User: The target is a TPR repeat protein from Crocosphaera watsonii: MGLGLNYHEMQQSSTALEYYQEALPIAQQSGDRRVVGAALNNMGASYQSLGQYQEALTYYERALPITQQVDKPADIAKTLNNIGEINSIIGEQDNALQYYQEALYMAQKVGDPLLEQKILNNIAQIGD

The starting minibinder is: SKKQFLPILKRALEAVKASEPDSPEFNAHSVRFAAIFNLAALAFSGDDDDEEDEEDFEELTKMKSRFSKLNPSMDFDKYEFPAN

Predicted starting complex, target first:
Amino acid sequence: MGLGLNYHEMQQSSTALEYYQEALPIAQQSGDRRVVGAALNNMGASYQSLGQYQEALTYYERALPITQQVDKPADIAKTLNNIGEINSIIGEQDNALQYYQEALYMAQKVGDPLLEQKILNNIAQIGD
Amino acid sequence: SKKQFLPILKRALEAVKASEPDSPEFNAHSVRFAAIFNLAALAFSGDDDDEEDEEDFEELTKMKSRFSKLNPSMDFDKYEFPAN
């Protein structure tokens, strides 16, 4: 869960974030909402890896309505799961559970067993 | 436009090629390539039979092939819409 991140992993996340910031306006100008949603989610993941949870949440919350508009259940599930993880980290466990349950529903629609199991593991850890 | 991804990827690929393997510069340029490539691949994967798109997609594929020879251990899945 990002605890004990080594210098190499932090540099990779910081480097990725720099280049997503370059890519985002390109994606926005193209009008391709799939690419915009992916860039925003990936920026959220980079911030999360750096331990910048409020920034991560901001970008994930920007990504969510876009991924819902695109209606790609796998991406919706991943973004919802990521929001759930941030809420769990910051102590908002009821919120985390709600996001995880919604993510689980979407993962089951896809039929992605690895994603489904990841979400179930997160749900099982609520209250630990 | 999505074509703006191509010169960014080309510059990253040349920078990887010019860098000493496993140096900080090599690693940074490799991350740039992987991160931008996944977005570009998504952008070019639409239901578009435009001849320009086909030529641009072919260039994208060639760049990934050349990159993989330079850095065969790069995990592109790490930068593809991650679920942390």
């Amino acid at each position: 869960m990002g605890l004990g991140l080594n210098y190499h992993e932090m540099q990779q996340s910081s480097t990725a974030l720099e280049y997503y910031q370059e890519a985002l306006p390109i994606a926005q100008q193209s009008g391709d909402r799939r690419v915009v949603g992916a860039a925003l989610n990936n920026m959220g993941a980079s911030y999360q890896s750096l331990g910048q949870y409020q920034e991560a949440l901001t970008y994930y919350e920007r990504a969510l309505p876009i991924t819902q508009q695109v209606d790609k259940p796998a991406d919706i599930a991943k973004t919802l799961n990521n929001i759930g993880e941030i809420n769990s980290i910051i102590g908002e466990q009821d919120n985390a559970l709600q996001y995880y349950q919604e993510a689980l529903y979407m993962a089951q629609k896809v039929g992605d067993p690895l994603l489904e199991q990841k979400i179930l593991n997160n749900i099982a850890q609520i209250g630990d | 436009s999505k074509k703006q991804f191509l010169p960014i990827l080309k510059r990253a690929l040349e920078a990887v090629k010019a860098s000493e393997p496993d140096s900080p510069e090599f690693n940074a340029h490799s991350v740039r390539f992987a991160a931008i490539f996944n977005l570009a691949a998504l952008a070019f994967s639409g239901d578009d039979d435009d001849e320009e798109d086909e030529e641009d997609f072919e260039e994208l594929t060639k760049m990934k092939s050349r990159f993989s020879k330079l850095n065969p251990s790069m995990d592109f899945d790490k930068y593809e819409f991650p679920a942390n």

Where do they meet?

Model: The binder's first two helices lie against a helical face of the target that includes Y19, Y20, E22, I26 and V35. Its C-terminal loop reaches toward target N41, N42 and N82. All structures and binding outcomes here are computed, not measured.

User: Each round makes one substitution in the reference, the best binder so far, and only improvements carry forward. Might A28F be expected to bind more poorly?

Model: Yes, poorer binding is expected. In helix 2, alanine only grazes target T15 and Y19, whereas phenylalanine packs against both. The added contact doesn't explain the loss.

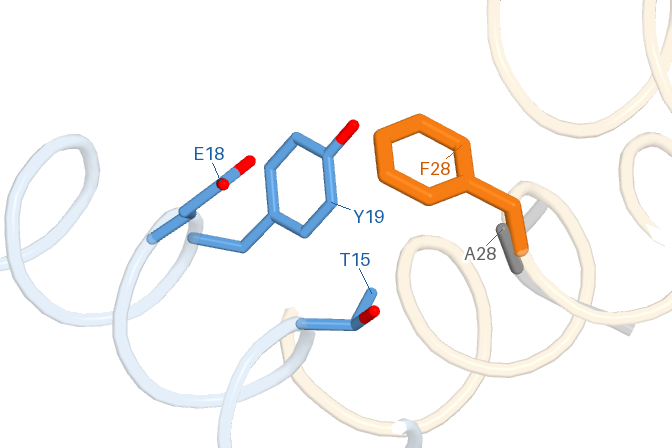
A28F near target T15, E18 and Y19, with the old side chain gray, the new one orange and target residues blue. Only one of the repeated predictions is pictured each time, with dashes for its possible hydrogen bonds; the description keeps to bonds found in a majority of the models.

User: Is L39N a gain or a loss?

Model: A large predicted loss. This helix 2 leucine nestles among target Y20, V35, A38 and A39. With asparagine, no reliable bound arrangement emerges, probably because a polar amide suits that greasy pocket poorly.

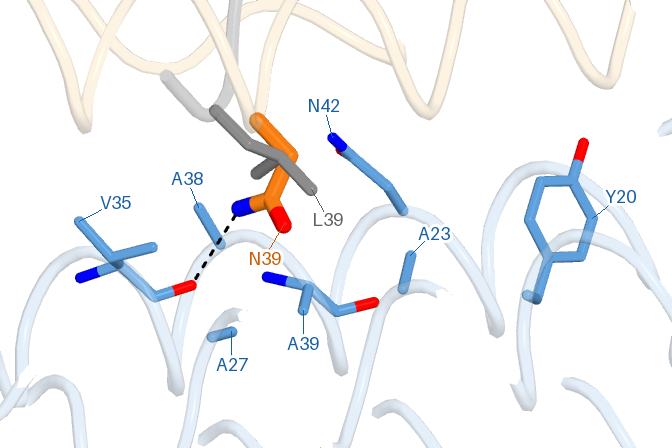
L39N with target Y20, V35, A38 and A39.

User: Does S1L compromise binding?

Model: Yes, it is predicted to. The N-terminal serine brushes target I26, while leucine rests on target S30. Binder F5 and I8 lose contact with target A23 and E22, respectively, suggesting that helix 1 is displaced.

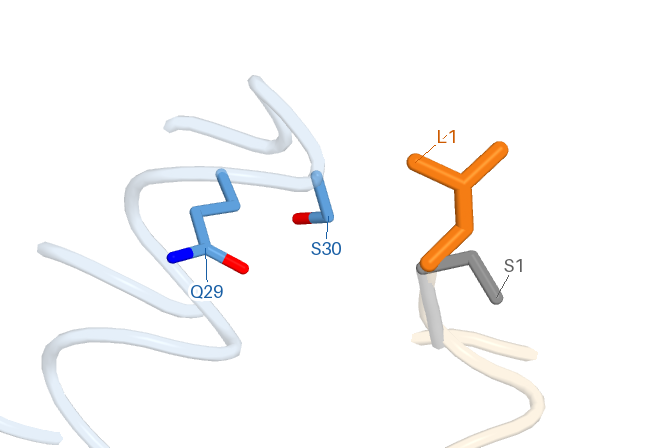
S1L beside target Q29 and S30.

User: Does L42D outperform the reference?

Model: No, it is predicted to underperform badly. In helix 2, leucine lies against target R34 and V35, and its backbone hydrogen-bonds to that arginine. Aspartate leaves the complex without a dependable model. Despite the positive charge nearby, nonpolar contact seems to matter more.

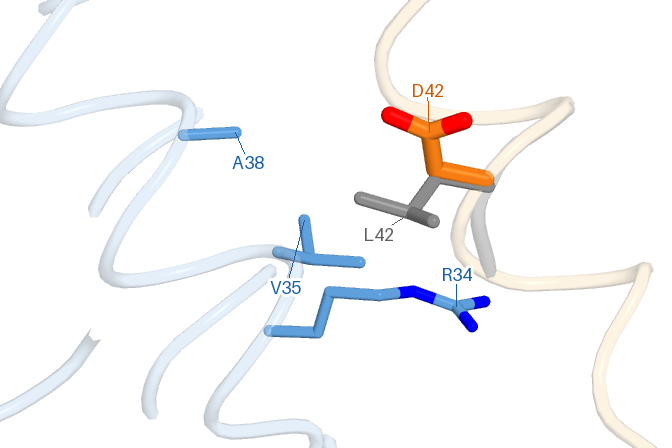
L42D with target R34, V35 and A38.

User: Does I36Y make a better or a worse binder?

Model: A better one in the predictions, so it becomes the reference. In helix 2, isoleucine leans on target Y19; tyrosine instead packs against target E22 and A23 and hydrogen-bonds to E22. Binder Q4 also gains a hydrogen bond to target Q29. Together these apparently outweigh a few contacts lost elsewhere.

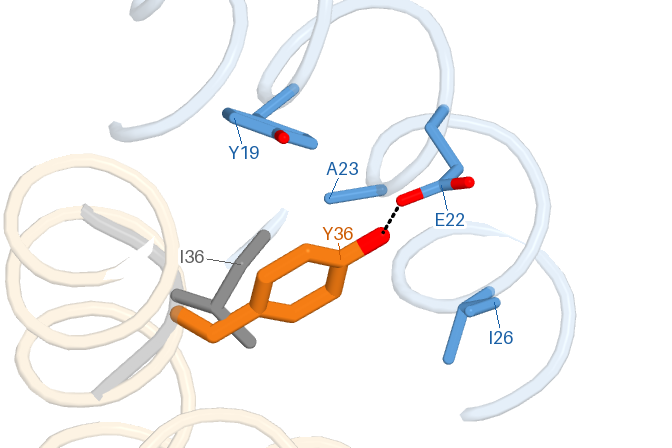
I36Y among target Y19, E22, A23 and I26.

User: Might Y36R be expected to weaken binding?

Model: Yes, much poorer binding is expected, with no trustworthy placement of the binder. Arginine could in principle pair with target E22, but its flexible, charged chain probably cannot replace the ring's packing against E22 and A23.

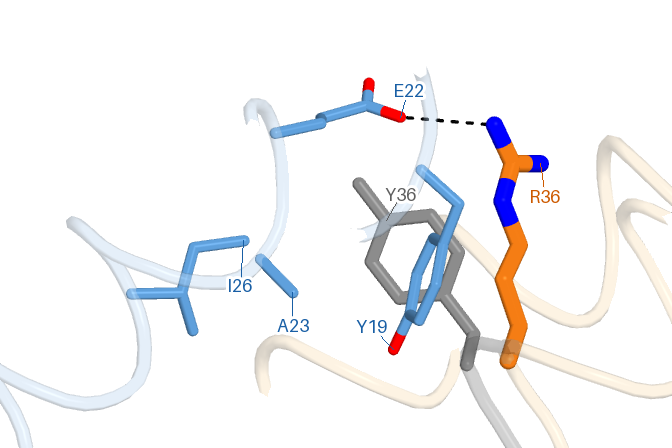
Y36R among target Y19, E22, A23 and I26.

User: Would you call L39F a gain or a loss?

Model: A large loss, as modelled. Phenylalanine keeps leucine's partners and adds target A23, while binder Q4 loses its hydrogen bond to target Q29. The contacts hardly explain such a drop. Given the asparagine result, the pocket may demand both nonpolar character and leucine's shape.

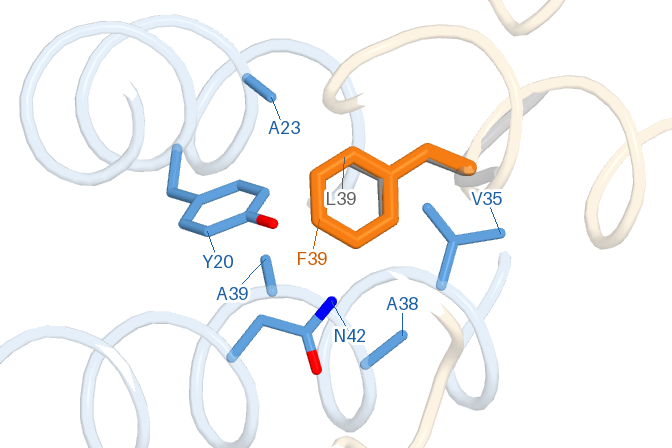
L39F with target Y20, A23, V35, A38 and A39.

User: Does A43L hurt binding relative to the reference?

Model: Yes, the prediction is weaker binding. This helix 2 alanine scarcely reaches target D32 and V35, and leucine presses against both. Nonpolar bulk beside the charged aspartate may be unwelcome, though the contacts don't settle it.

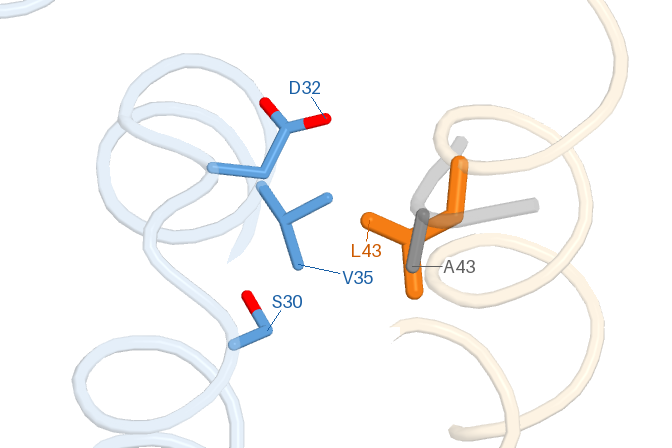
A43L near target S30, D32 and V35.

User: Does F81V beat the reference?

Model: No, they are predicted to perform alike, so phenylalanine stays. In the C-terminal loop, its ring touches target A38, N41, T67, D75 and K78; valine keeps only A38. New contacts, including binder P82 with target D75 and binder L42 with target R34 and V35, may compensate.

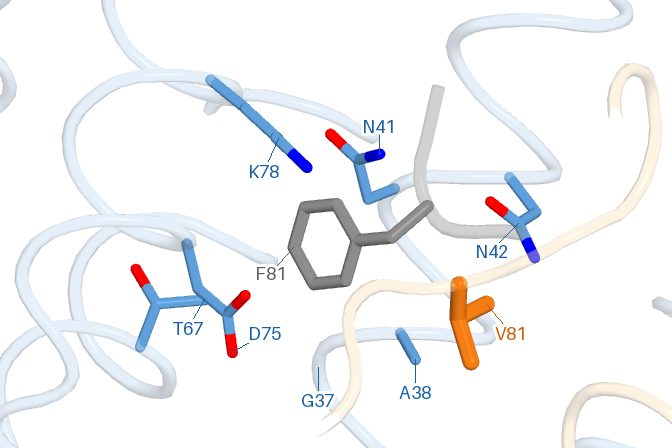
F81V with target A38, N41, T67, D75 and K78.

User: Is the binder better or worse with A35S?

Model: Much worse, by prediction. Both side chains sit against target Y20 from helix 2, so lost contact is not the explanation. Burying a hydroxyl without a hydrogen-bond partner may be the cost.

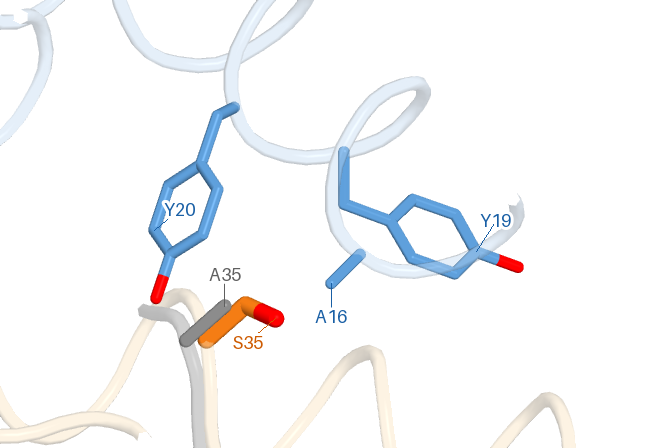
A35S facing target A16, Y19 and Y20.

User: Should we expect poorer binding from P82A?

Model: No, it should bind better, and it joins Y36 in the reference. In the loop, proline's backbone hydrogen-bonds to target N82; alanine's also bonds to target N41 and N42. Removing the proline ring frees a backbone NH and relaxes the chain, which plausibly helps it meet these asparagines.

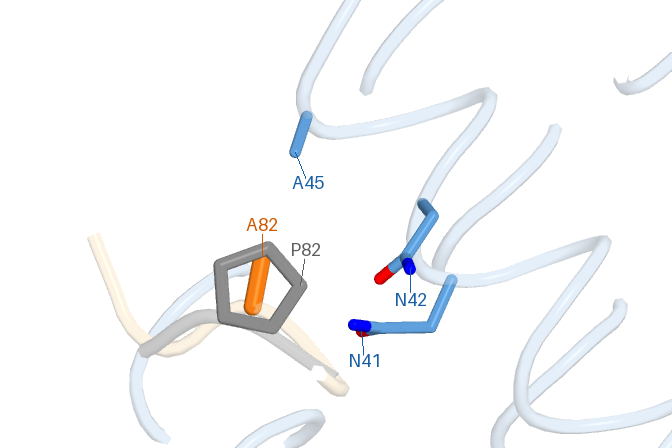
P82A beside target N41, N42 and A45.

User: Does R32A come out as a gain or a loss?

Model: A large predicted loss. From helix 2, arginine packs on target Y19 and forms a salt bridge with target E22. Alanine touches target T15 and Y19 but cannot pair with the glutamate. Binder R11 takes up that pairing, apparently not enough, while binder Y36 and Y79 each lose a hydrogen bond.

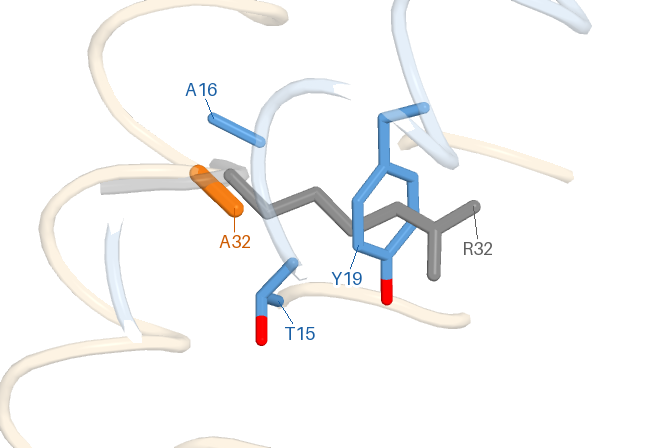
R32A near target T15, A16 and Y19, with the old binder overlaid on the new pose.

User: Does E80L compromise binding?

Model: Yes, according to the model. This loop glutamate hydrogen-bonds through its backbone to target N42, which leucine only skims. Since leucine has the same backbone groups, the effect is probably indirect, through the loop's shape.

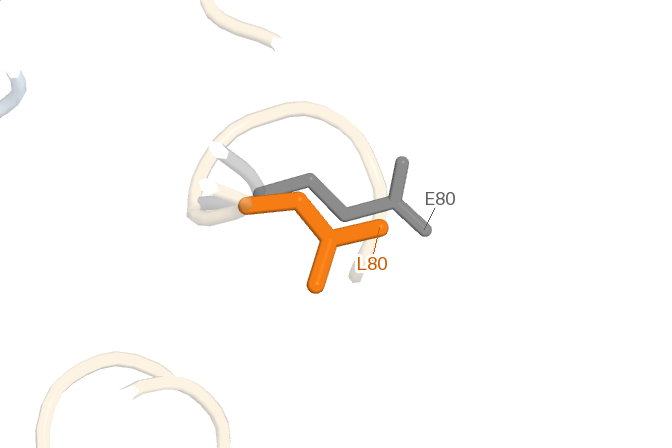
E80L, with no target residue close enough to be drawn.

User: Does F5L outperform the reference?

Model: No, its predicted binding falls far short. In helix 1, phenylalanine spans target I26 and V35, whereas leucine just grazes I26. The smaller side chain seems unable to cover this hydrophobic patch.

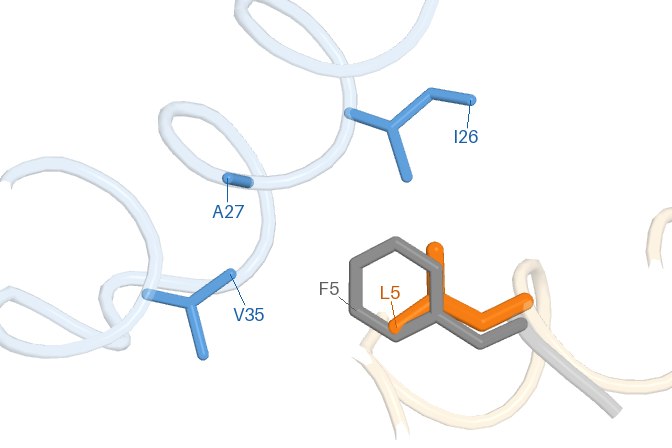
F5L with target I26, A27 and V35.

User: Does Y36I leave a better or a worse binder?

Model: A worse one, as computed. Isoleucine returns to target Y19, giving up tyrosine's packing and hydrogen bonds with target E22 and A23, the latter through A23's backbone. Binder F5 and L42 regain some contacts, but tyrosine remains preferred with A82 present.

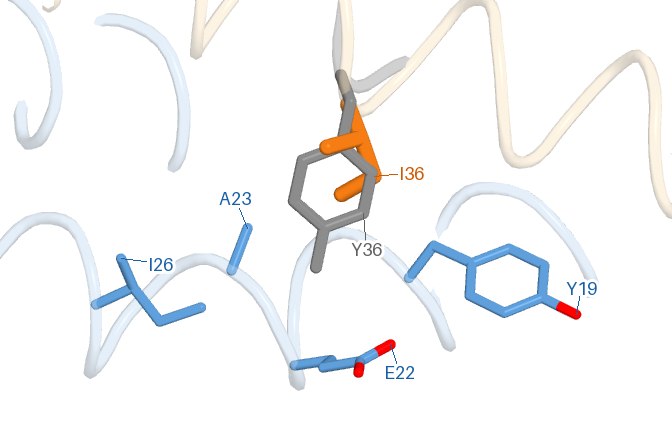
Y36I among target Y19, E22, A23 and I26.

User: Might Y79F be expected to bind more poorly?

Model: No, binding should be similar, and tyrosine stays. Both loop residues hydrogen-bond through the backbone to target N42, and phenylalanine adds contact with target Q12. The hydroxyl appears dispensable.

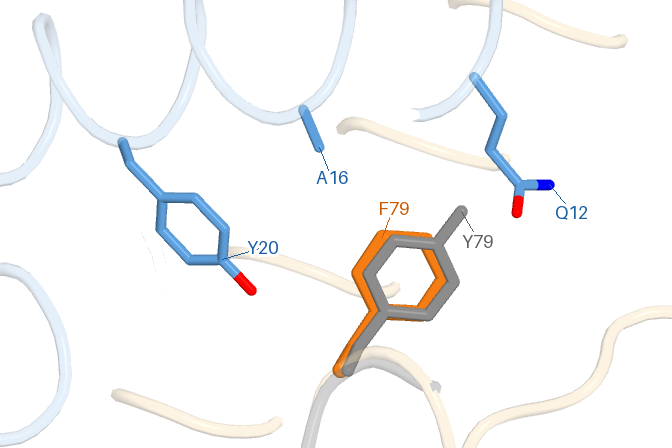
Y79F near target Q12, A16 and Y20.

User: Is F81D a gain or a loss?

Model: A predicted loss. Aspartate gives up the ring's packing and only brushes target N41, N42 and K78. Since valine is tolerated, size alone is an unlikely cause. Losing nonpolar contact with target A38, or placing negative charge near target D75, fits better.

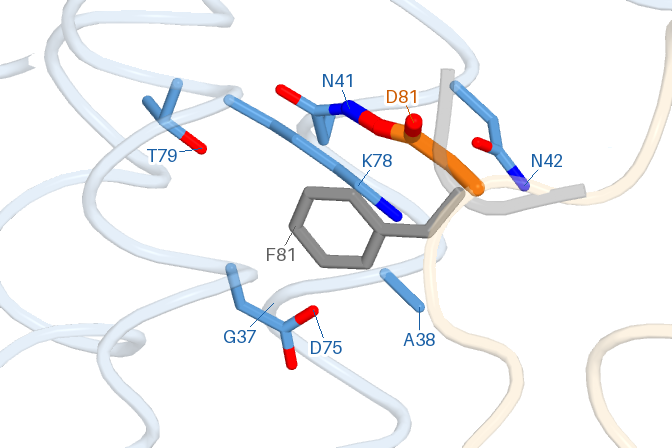
F81D with target A38, N41, N42, D75 and K78.

User: Does A35V set binding back?

Model: No, it is a predicted improvement and becomes the reference. Alanine touches only target Y20, while valine also reaches target A16 and Y19, although binder L39 loses contact with target A38. Together with the serine result, this suggests a hydrophobic recess with room for a little more than alanine.

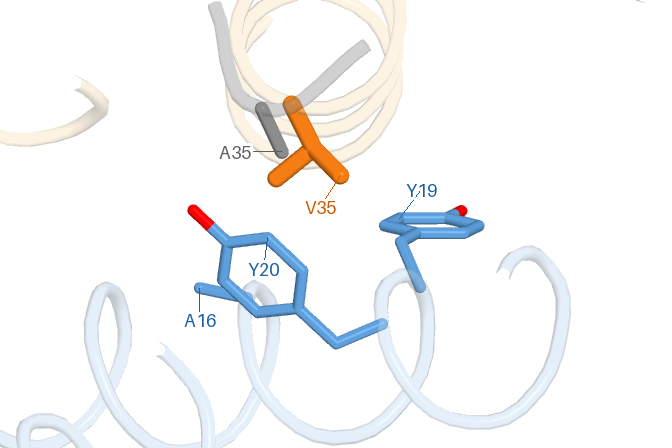
A35V facing target A16, Y19 and Y20.

User: Which design is best overall?

Model: The one combining A35V, I36Y and P82A. It is predicted to bind far better than the starting design, with a confidently modelled interface.

Its sequence is: SKKQFLPILKRALEAVKASEPDSPEFNAHSVRFAVYFNLAALAFSGDDDDEEDEEDFEELTKMKSRFSKLNPSMDFDKYEFAAN

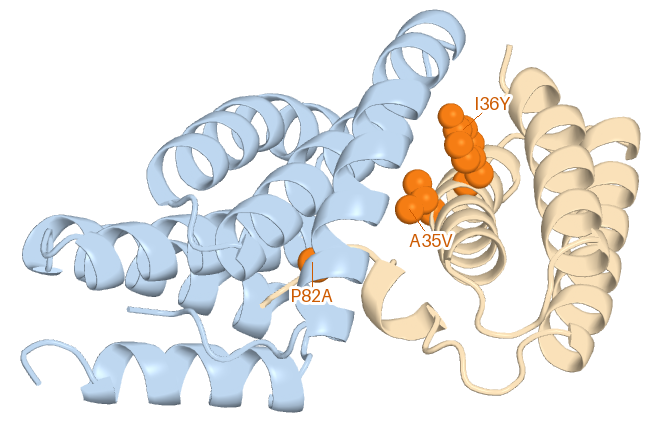
The whole final complex, with the target pale blue, the binder pale orange and side chains that differ from the start as orange spheres.

User: What does this target want from a binder?

Model: The predictions favor a closely fitted hydrophobic core: binder F5 across target I26 and V35, binder V35 against target A16, Y19 and Y20, and leucines at binder positions 39 and 42 against target V35 and R34, respectively. Beside that core, target E22 is best served by a salt bridge from binder R32 and a hydrogen bond from binder Y36.

In the C-terminal loop, they favor backbone hydrogen bonds to target N41, N42 and N82, with alanine rather than proline at binder position 82 and glutamate rather than leucine at 80. Position 79 accepts tyrosine or phenylalanine, and 81 accepts phenylalanine or valine.

They disfavor the polar or charged replacements tried at binder positions 35, 39, 42 and 81, arginine at 36, and smaller side chains at 5 and 32. Extra bulk at 1, 28, 39 or 43 is also best avoided, since it lowers predicted binding even where it adds contact.